Antibody Fv variants against a gamma-glutamylcyclotransferase family protein

The target is a gamma-glutamylcyclotransferase family protein from Gammaproteobacteria.

Target sequence: MAFNLHPHRVAVYGTLKRGRSNHGFLKGARYLGTDRLVTITLYDLGPCPAARMEKSQGVEVEVYAVTPRGLNRLDQLEEHIPRSPERSVYDRKEVGTRHGPAWVYLYNLPVKGFRRIVRGGW

Starting VH and VL, each numbered sequentially along its chain: VH: QVQLVQSGAEVKKPGASVKVSCKASGYDILEYPMNWMRQAPGQGLEWMGWIWDSSGLLTYADKFQGRVTFTLDTSISTAYMELSRLRSDDTAVYYCARLLFLTEDLRDYWGQGTLVTVSS VL: DVVMTQSPLSLPVTLGQPASISCRSSQSLLYLGLNNRLHWYLQKPGQSPQLLIYLASDRASGVPDRFSGSGSGTDFTLKISRVEAEDVGVYYCMQKIMFLLTFGQGTKLEIK

Predicted complex (target, then binder):
Amino acid sequence: MAFNLHPHRVAVYGTLKRGRSNHGFLKGARYLGTDRLVTITLYDLGPCPAARMEKSQGVEVEVYAVTPRGLNRLDQLEEHIPRSPERSVYDRKEVGTRHGPAWVYLYNLPVKGFRRIVRGGW
Amino acid sequence: QVQLVQSGAEVKKPGASVKVSCKASGYDILEYPMNWMRQAPGQGLEWMGWIWDSSGLLTYADKFQGRVTFTLDTSISTAYMELSRLRSDDTAVYYCARLLFLTEDLRDYWGQGTLVTVSS
Amino acid sequence: DVVMTQSPLSLPVTLGQPASISCRSSQSLLYLGLNNRLHWYLQKPGQSPQLLIYLASDRASGVPDRFSGSGSGTDFTLKISRVEAEDVGVYYCMQKIMFLLTFGQGTKLEIK
């Protein structure tokens, strides 16, 4: 009642989703549900997807409530540097979801030549 | 200063278990995964897996799945590796290590190693 | 699984002469087009392994400049321009992608 143990929300679209290779990094997180985000587009890099803040026809995500330590571990997995977002492999920015504002990891490197995914998922 | 100090050498019989400790100082052990490696006499390094927290954020290398257990005691900043159903070919020096993290600290930190001898 | 193969496995060298060690991986280590997730370690006799080279070519802190790493993708090389007595030991390449690790078999460098 006095504290929110899971003060951060993360919307995940790739290897962190249920049944995918990195889902274990969300151990201890509280699953909030799914959403469809028109604010991001995915690119298929092969081994993993990359999201960009680009209008789409609805990218499916899973939304989790995470602890501060949980968010730090996701930052390390995504090679996000909070003090230097522009030097990160993935930046993270808040987007609106039906479960509240949530962080989305956004790929900082070129995507030219990769297949776009504007609807559904990776 | 980051330092990893391991427990002393052990002698075990086949079929027994061994639990090696790795006490960390100079950082919070929940900030980075703790890796475990081993090295049989005259052989190369072999990765056994890692543990990041007690809630089950861990990975065991396939070869050791089912025989190895990693645990943490954060109250004393100590990681543990337990290997069960020991065989003579489990004789090795066992290492804990906090390996290079590209986003933070560009250094490796290794324990001094723990010799485990398995003999009848 | 990523397989790492080193050659040679034994490398006798005369003091002051160059040495070269090869490491090949079964899969490309060029992660996301950024850098090669290949690292080199030296284990001196009786000691724990120590990091020499990270990301294929960057020297770790305190490593002398006679050590250099090169290569990309699947083929990597560690070179020592002039071998000194303190360089004796076993050299390992190691890949680390997404927190999963594989070591090569090791190359034992000896003074002949």
């Amino acid at each position: 009642m006095a504290f929110n143990l899971h003060p951060h929300r993360v919307a995940v679209y790739g290897t962190l989703k249920r049944g995918r290779s990195n889902h274990g990094f969300l151990k201890g997180a509280r699953y909030l549900g799914t959403d469809r985000l028109v604010t991001i587009t995915l690119y298929d890099l092969g081994p993993c997807p990359a999201a960009r803040m680009e209008k789409s026809q609805g990218v499916e995500v899973e939304v989790y409530a995470v602890t501060p330590r949980g968010l730090n571990r996701l930052d390390q997995l995504e090679e996000h540097i909070p003090r230097s977002p522009e030097r990160s492999v993935y930046d993270r920015k808040e987007v609106g979801t039906r479960h509240g504002p949530a962080w989305v990891y956004l790929y900082n490197l070129p995507v030219k030549g990769f297949r776009r995914i504007v609807r559904g998922g990776w | 200063q980051v330092q990893l100090v391991q427990s002393g050498a052990e002698v075990k019989k086949p079929g027994a278990s061994v639990k090696v400790s790795c006490k960390a100082s100079g950082y919070d052990i929940l900030e980075y995964p703790m890796n475990w490696m081993r090295q049989a006499p005259g052989q190369g390094l072999e990765w056994m897996g890692w543990i990041w927290d007690s809630s089950g954020l861990l990975t065991y290398a396939d070869k050791f799945q089912g025989r190895v257990t990693f645990t943490l005691d954060t109250s004393i900043s100590t990681a543990y590796m337990e290997l069960s159903r020991l065989r003579s070919d489990d004789t090795a020096v066992y290492y804990c290590a906090r390996l290079l993290f590209l986003t933070e600290d560009l250094r490796d930190y290794w324990g001094q190693g723990t010799l485990v001898t398995v003999s009848s | 699984d990523v397989v790492m193969t080193q050659s040679p496995l034994s490398l006798p060298v005369t003091l002051g002469q160059p040495a070269s060690i090869s490491c090949r991986s079964s899969q490309s280590l060029l992660y996301l087009g950024l850098n090669n997730r290949l690292h080199w370690y030296l284990q001196k006799p009786g000691q724990s392994p120590q990091l020499l080279i990270y990301l294929a070519s960057d020297r770790a802190s305190g490593v002398p400049d006679r050590f250099s790493g090169s290569g990309s993708g699947t083929d990597f090389t560690l070179k020592i321009s002039r071998v000194e007595a303190e360089d004796v030991g076993v050299y390992y390449c190691m890949q680390k992608i997404m927190f999963l690790l594989t070591f090569g078999q090791g190359t034992k460098l000896e003074i002949k």

All structures and binding outcomes here are computed predictions rather than measurements.

1. Is F to S at VH position 101 affinity-enhancing, affinity-reducing or neutral? Prediction: Affinity-enhancing. In CDR-H3, VH F101 rests against target Q76. Serine hardly reaches that glutamine, and VH E104 settles against it instead, so removing the ring may let the loop fit more comfortably. This candidate becomes the current lead.

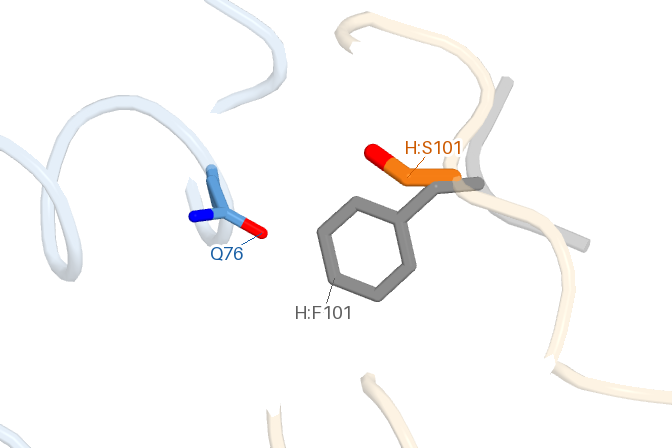
F to S at VH position 101 with target Q76, showing the old side chain in gray, the new in orange and the target in blue. These views use one predicted model apiece and draw its polar contacts as dashes; only those that persist from model to model count as bonds in the text.

2. Should I prioritize E to G at VH position 104? Prediction: No particular reason; binding is about the same. Glycine gives up the CDR-H3 glutamate's packing against target Q76 and forms a backbone hydrogen bond to target R83. The VH E31 backbone also bonds to target N72, and VH Y32 meets target Q76. The exchange appears even, and the current lead stays.

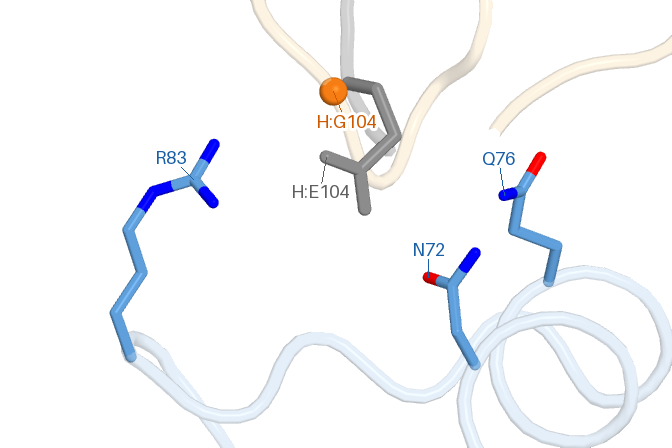
E to G at VH position 104, with target N72, Q76 and R83.

3. Does pairing D to Y at VH position 105 with R to Q at VL position 37 sacrifice binding strength? Prediction: Yes, strength is sacrificed. In CDR-L1, the salt bridge from VL R37 to target E79 becomes a hydrogen bond. VH Y105 only grazes target R83, where aspartate has no stable contact. Despite gains elsewhere, VH T103 leaves target E79 and I81. Either change could be responsible, and neither is kept.

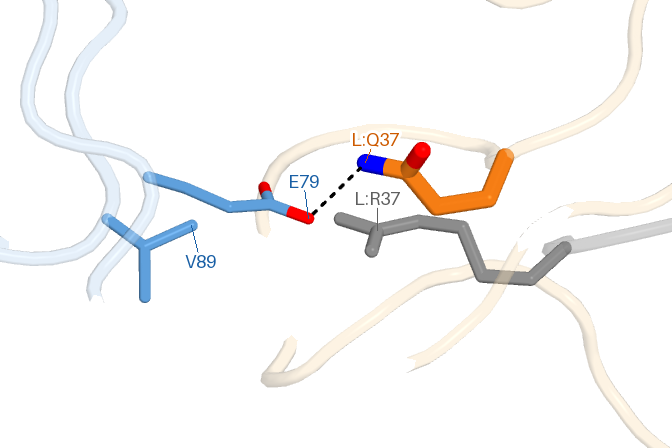
R to Q at VL position 37, with target E79 and V89.

4. Is binding lower or higher after Y to H at VH position 32 and L to G at VL position 32? Prediction: Lower. VL L32 in CDR-L1 brushes target L45, C48, V89, Y107 and L109, while glycine misses the first two. The VH residue skims target Q76 either way. Less cover for a largely hydrophobic patch may contribute, though the changes are not separated. The current lead stands.

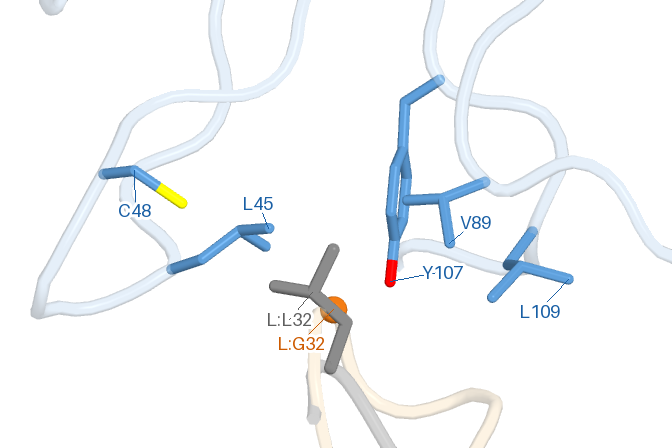
L to G at VL position 32, with target L45, C48, V89, Y107 and L109.

5. How should I classify D to P at VH position 53 with M to V at VL position 98? Prediction: Strongly affinity-reducing. In the current lead, VH D53 in CDR-H2 forms a salt bridge with target R73, and VL M98 in CDR-L3 lies against target L77. The candidate cannot be placed reliably on the target, so there are no new contacts to explain the loss. It is set aside.

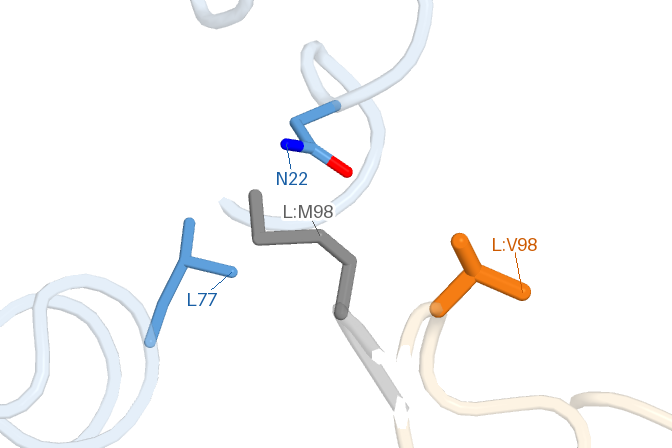
M to V at VL position 98, with target N22 and L77.

6. Should I prioritize R to H at VL position 37 with M to Q at VL position 98? Prediction: Yes; binding rises. Where methionine only packs against target L77, VL Q98 hydrogen-bonds to that residue's backbone and to target N22, suggesting that an amide suits these polar groups. VL H37 holds target E79 by a hydrogen bond instead of a salt bridge. VH contacts shift too, with VH E31 bonding to target N72. Neither change can be credited alone, and both enter the current lead.

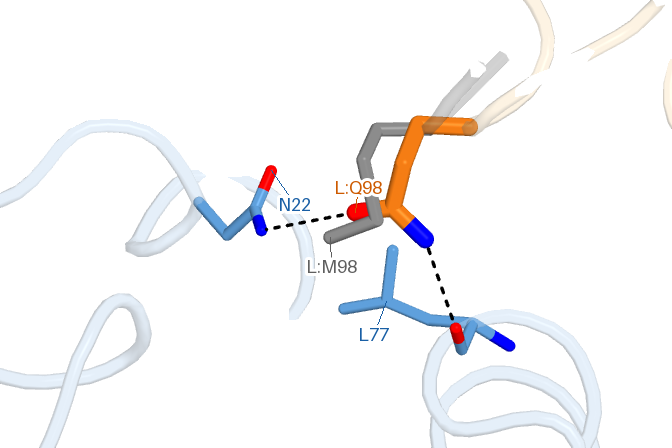
M to Q at VL position 98, with target N22 and L77.

7. Do E to Y at VH position 104 and H to N at VL position 37 cost binding strength? Prediction: Yes, strength drops. VH E104 only grazes target R83, whereas tyrosine lies across target N72, D75 and Q76 and hydrogen-bonds to the aspartate. However, VL N37 lacks histidine's bond to target E79, and VH E31 loses its bond to target N72. These losses may outweigh the new CDR-H3 contacts. The current lead stays.

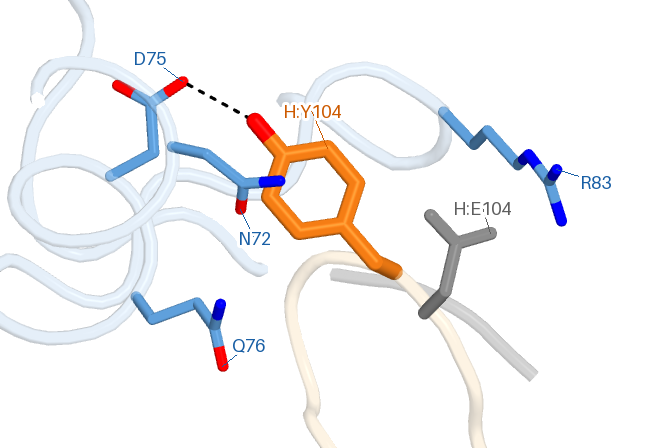
E to Y at VH position 104, with target N72, D75, Q76 and R83.

8. Is binding lower or higher after H to Y at VL position 37 and F to L at VL position 99? Prediction: Much lower. VL Y37 leans on target E79 without histidine's hydrogen bond. In CDR-L3, VL F99 spans target F25, Q76 and L77, but leucine reaches only the first, and VL Q98 loses its bond to target N22. The phenylalanine ring may help seat this loop. Neither change is kept.

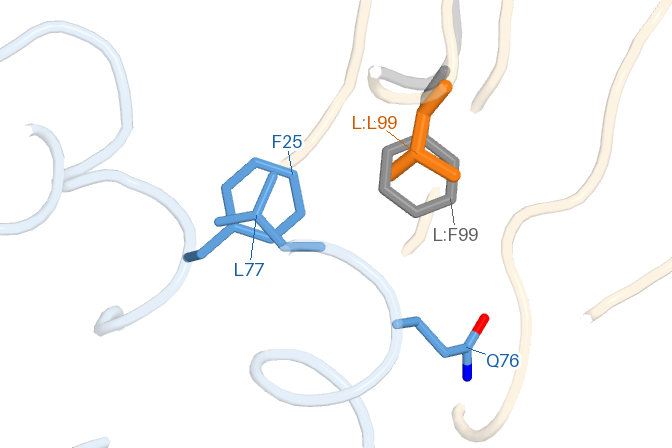
F to L at VL position 99, with target F25, Q76 and L77.

9. Is L to P at VL position 34 with H to R at VL position 37 affinity-enhancing, affinity-reducing or neutral? Prediction: Affinity-reducing. VL L34 covers target R87, S88, V89 and L109, while proline misses the middle two. Arginine restores the salt bridge to target E79, but VL Y31 stops packing there. The charge pair apparently cannot offset thinner CDR-L1 packing, and the current lead stands.

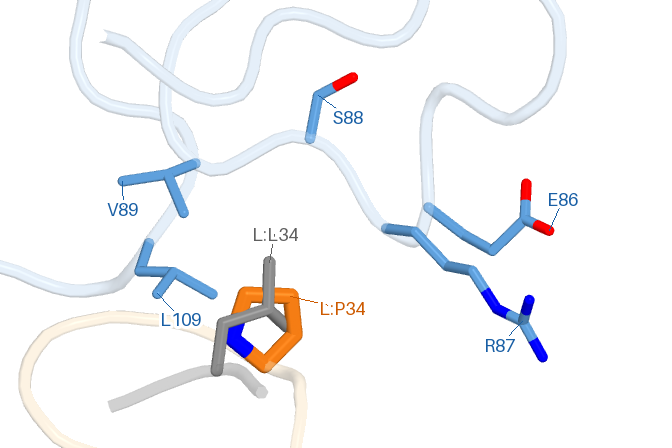
L to P at VL position 34, with target R87, S88, V89 and L109.

10. Should I prioritize E to D at VH position 31? Prediction: No particular reason; binding is essentially unchanged. The shorter acid in CDR-H1 keeps the salt bridge to target R69 and the backbone hydrogen bond to target Q76. The bond to target N72 goes, while VH D53 gains packing against target R73. Charge may matter more than length here. The current lead stays.

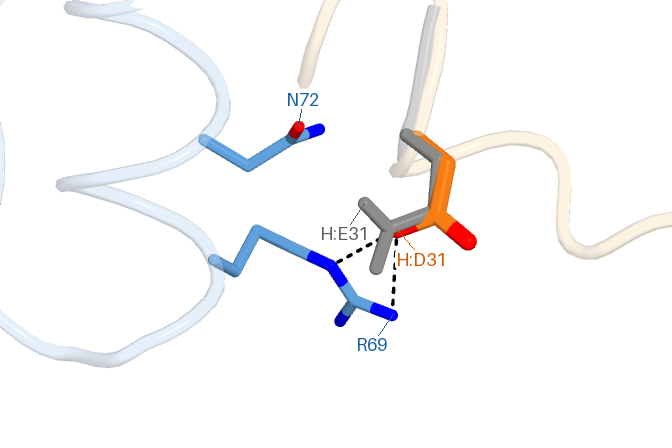
E to D at VH position 31, with target R69 and N72.

11. Does L to E at VH position 30 sacrifice binding strength? Prediction: No, strength is roughly preserved. Like leucine, this CDR-H1 glutamate lies against target R69. It adds a salt bridge, but VH E31 loses its own to that arginine, so the charge pair seems merely to move. The change is not carried forward.

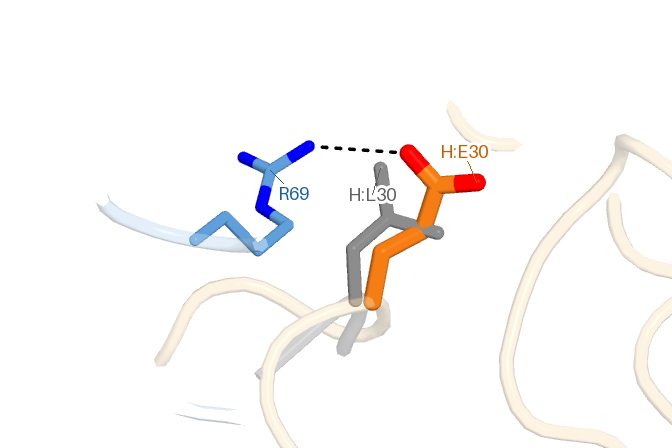
L to E at VH position 30, with target R69.

12. Is binding lower or higher after T to D at VH position 103 and F to I at VL position 99? Prediction: Much lower. The CDR-H3 change trades packing against target Q76 for a backbone hydrogen bond to target R83. VL I99 keeps target F25 but loses target Q76 and L77, and both hydrogen bonds from VL Q98 disappear. This again suggests that CDR-L3 depends on the ring, though aspartate may contribute. Both changes are dropped.

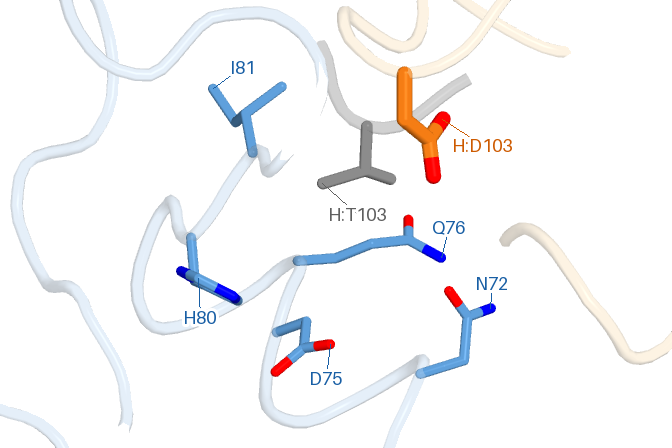
T to D at VH position 103, with target D75, Q76, H80 and I81.

13. How should I classify E to D at VH position 31 with E to G at VH position 104? Prediction: Affinity-enhancing. VH D31 keeps its links to target R69 and Q76 but loses target N72. Where VH E104 only grazes target R83, the backbones of VH G104 and L102 now hydrogen-bond to it. VH S101 also bonds to target Q76, and VH T103 meets target I81. Glycine may let CDR-H3 settle closer. Each change is neutral alone (glycine in an earlier lead), so the benefit seems to depend on context. Both join the current lead.

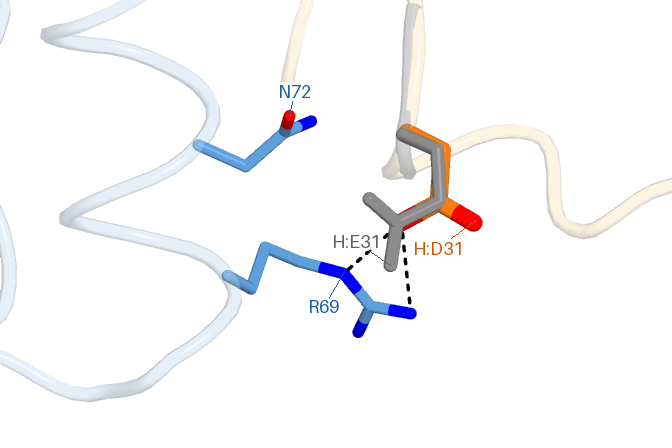
E to D at VH position 31, with target R69 and N72.

14. Should I prioritize G to K at VH position 104 with L to F at VL position 55? Prediction: No; binding falls. Lysine rests against target Q76 but lacks glycine's backbone bond to target R83, and VH Y32 and T103 lose some packing. In CDR-L2, leucine sits against target R87, which phenylalanine hardly touches. Added bulk may fit poorly at either site. The current lead stays.

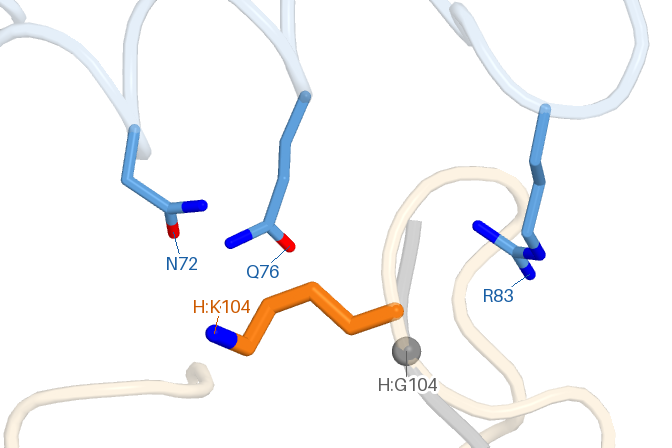
G to K at VH position 104, with target N72, Q76 and R83.

15. Do D to S at VH position 28 and G to E at VH position 56 sacrifice binding strength? Prediction: No, strength is about the same. In CDR-H1, serine replaces a salt bridge to target R69 with a hydrogen bond. In CDR-H2, glutamate packs against target K27 in place of glycine's backbone bond, and VH D53 moves its salt bridge from target R73 to that lysine. These basic residues seem to accept alternative partners. The current lead stands.

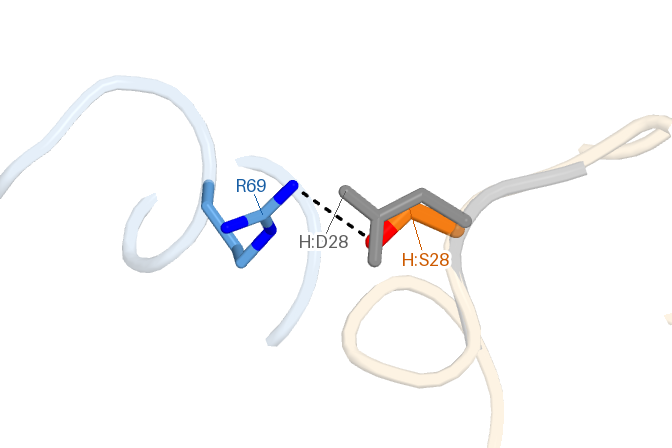
D to S at VH position 28, with target R69.

16. Is binding lower or higher after T to V at VH position 103 and F to L at VL position 99? Prediction: Lower. Valine preserves threonine's packing against target Q76 and I81 and its backbone bond to target R83. Leucine again keeps target F25 but loses target Q76 and L77, making the missing ring the likelier cause. Neither change is kept.

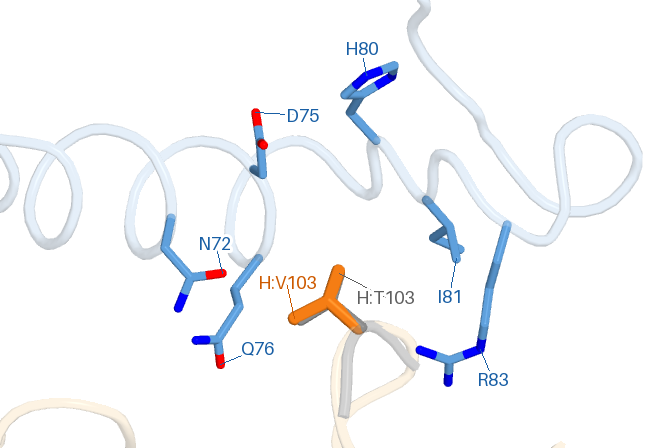
T to V at VH position 103, with target Q76, I81 and R83.

Candidate 13 is the best overall, with a confidently modelled interface and far better predicted binding than the start. It carries VH D31, S101 and G104, and VL H37 and Q98.

Its sequences: VH: QVQLVQSGAEVKKPGASVKVSCKASGYDILDYPMNWMRQAPGQGLEWMGWIWDSSGLLTYADKFQGRVTFTLDTSISTAYMELSRLRSDDTAVYYCARLLSLTGDLRDYWGQGTLVTVSS VL: DVVMTQSPLSLPVTLGQPASISCRSSQSLLYLGLNNHLHWYLQKPGQSPQLLIYLASDRASGVPDRFSGSGSGTDFTLKISRVEAEDVGVYYCMQKIQFLLTFGQGTKLEIK

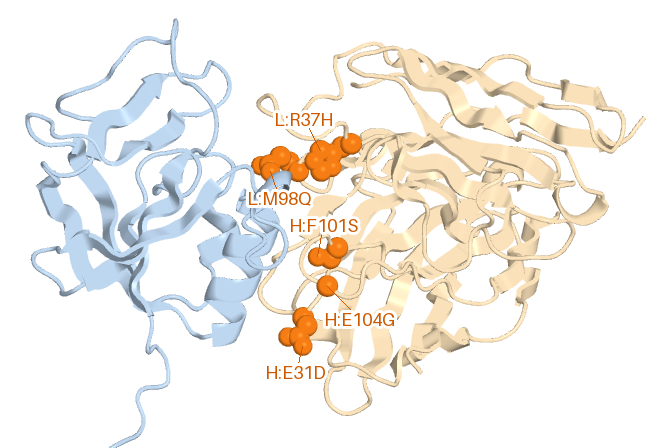
The final complex, with the target pale blue, the binder pale orange and side chains that differ from the start as orange spheres.

What does this target want from a binder? The predictions favor aromatic packing around target F25, Q76 and L77, supplied by VL F99 alongside VH W50 and W52, though the tryptophans are never varied. Acids at VH positions 28, 31 and 53 pair with target R69 and R73, with some room for exchange. In CDR-H3, small residues are favored at VH positions 101 and 104, with the backbone bonding to target R83. On VL, the favored set has L32 and L34 around target V89, H37 bonding to target E79, and Q98 bonding to target N22 and the L77 backbone.

The predictions disfavor aliphatic replacements for VL F99, glycine or proline in place of VL L32 or L34 respectively, tyrosine or lysine at VH position 104, and proline at VH position 53 together with valine at VL position 98. All of these cautions come from paired changes, and the one about VL F99 has the most consistent support.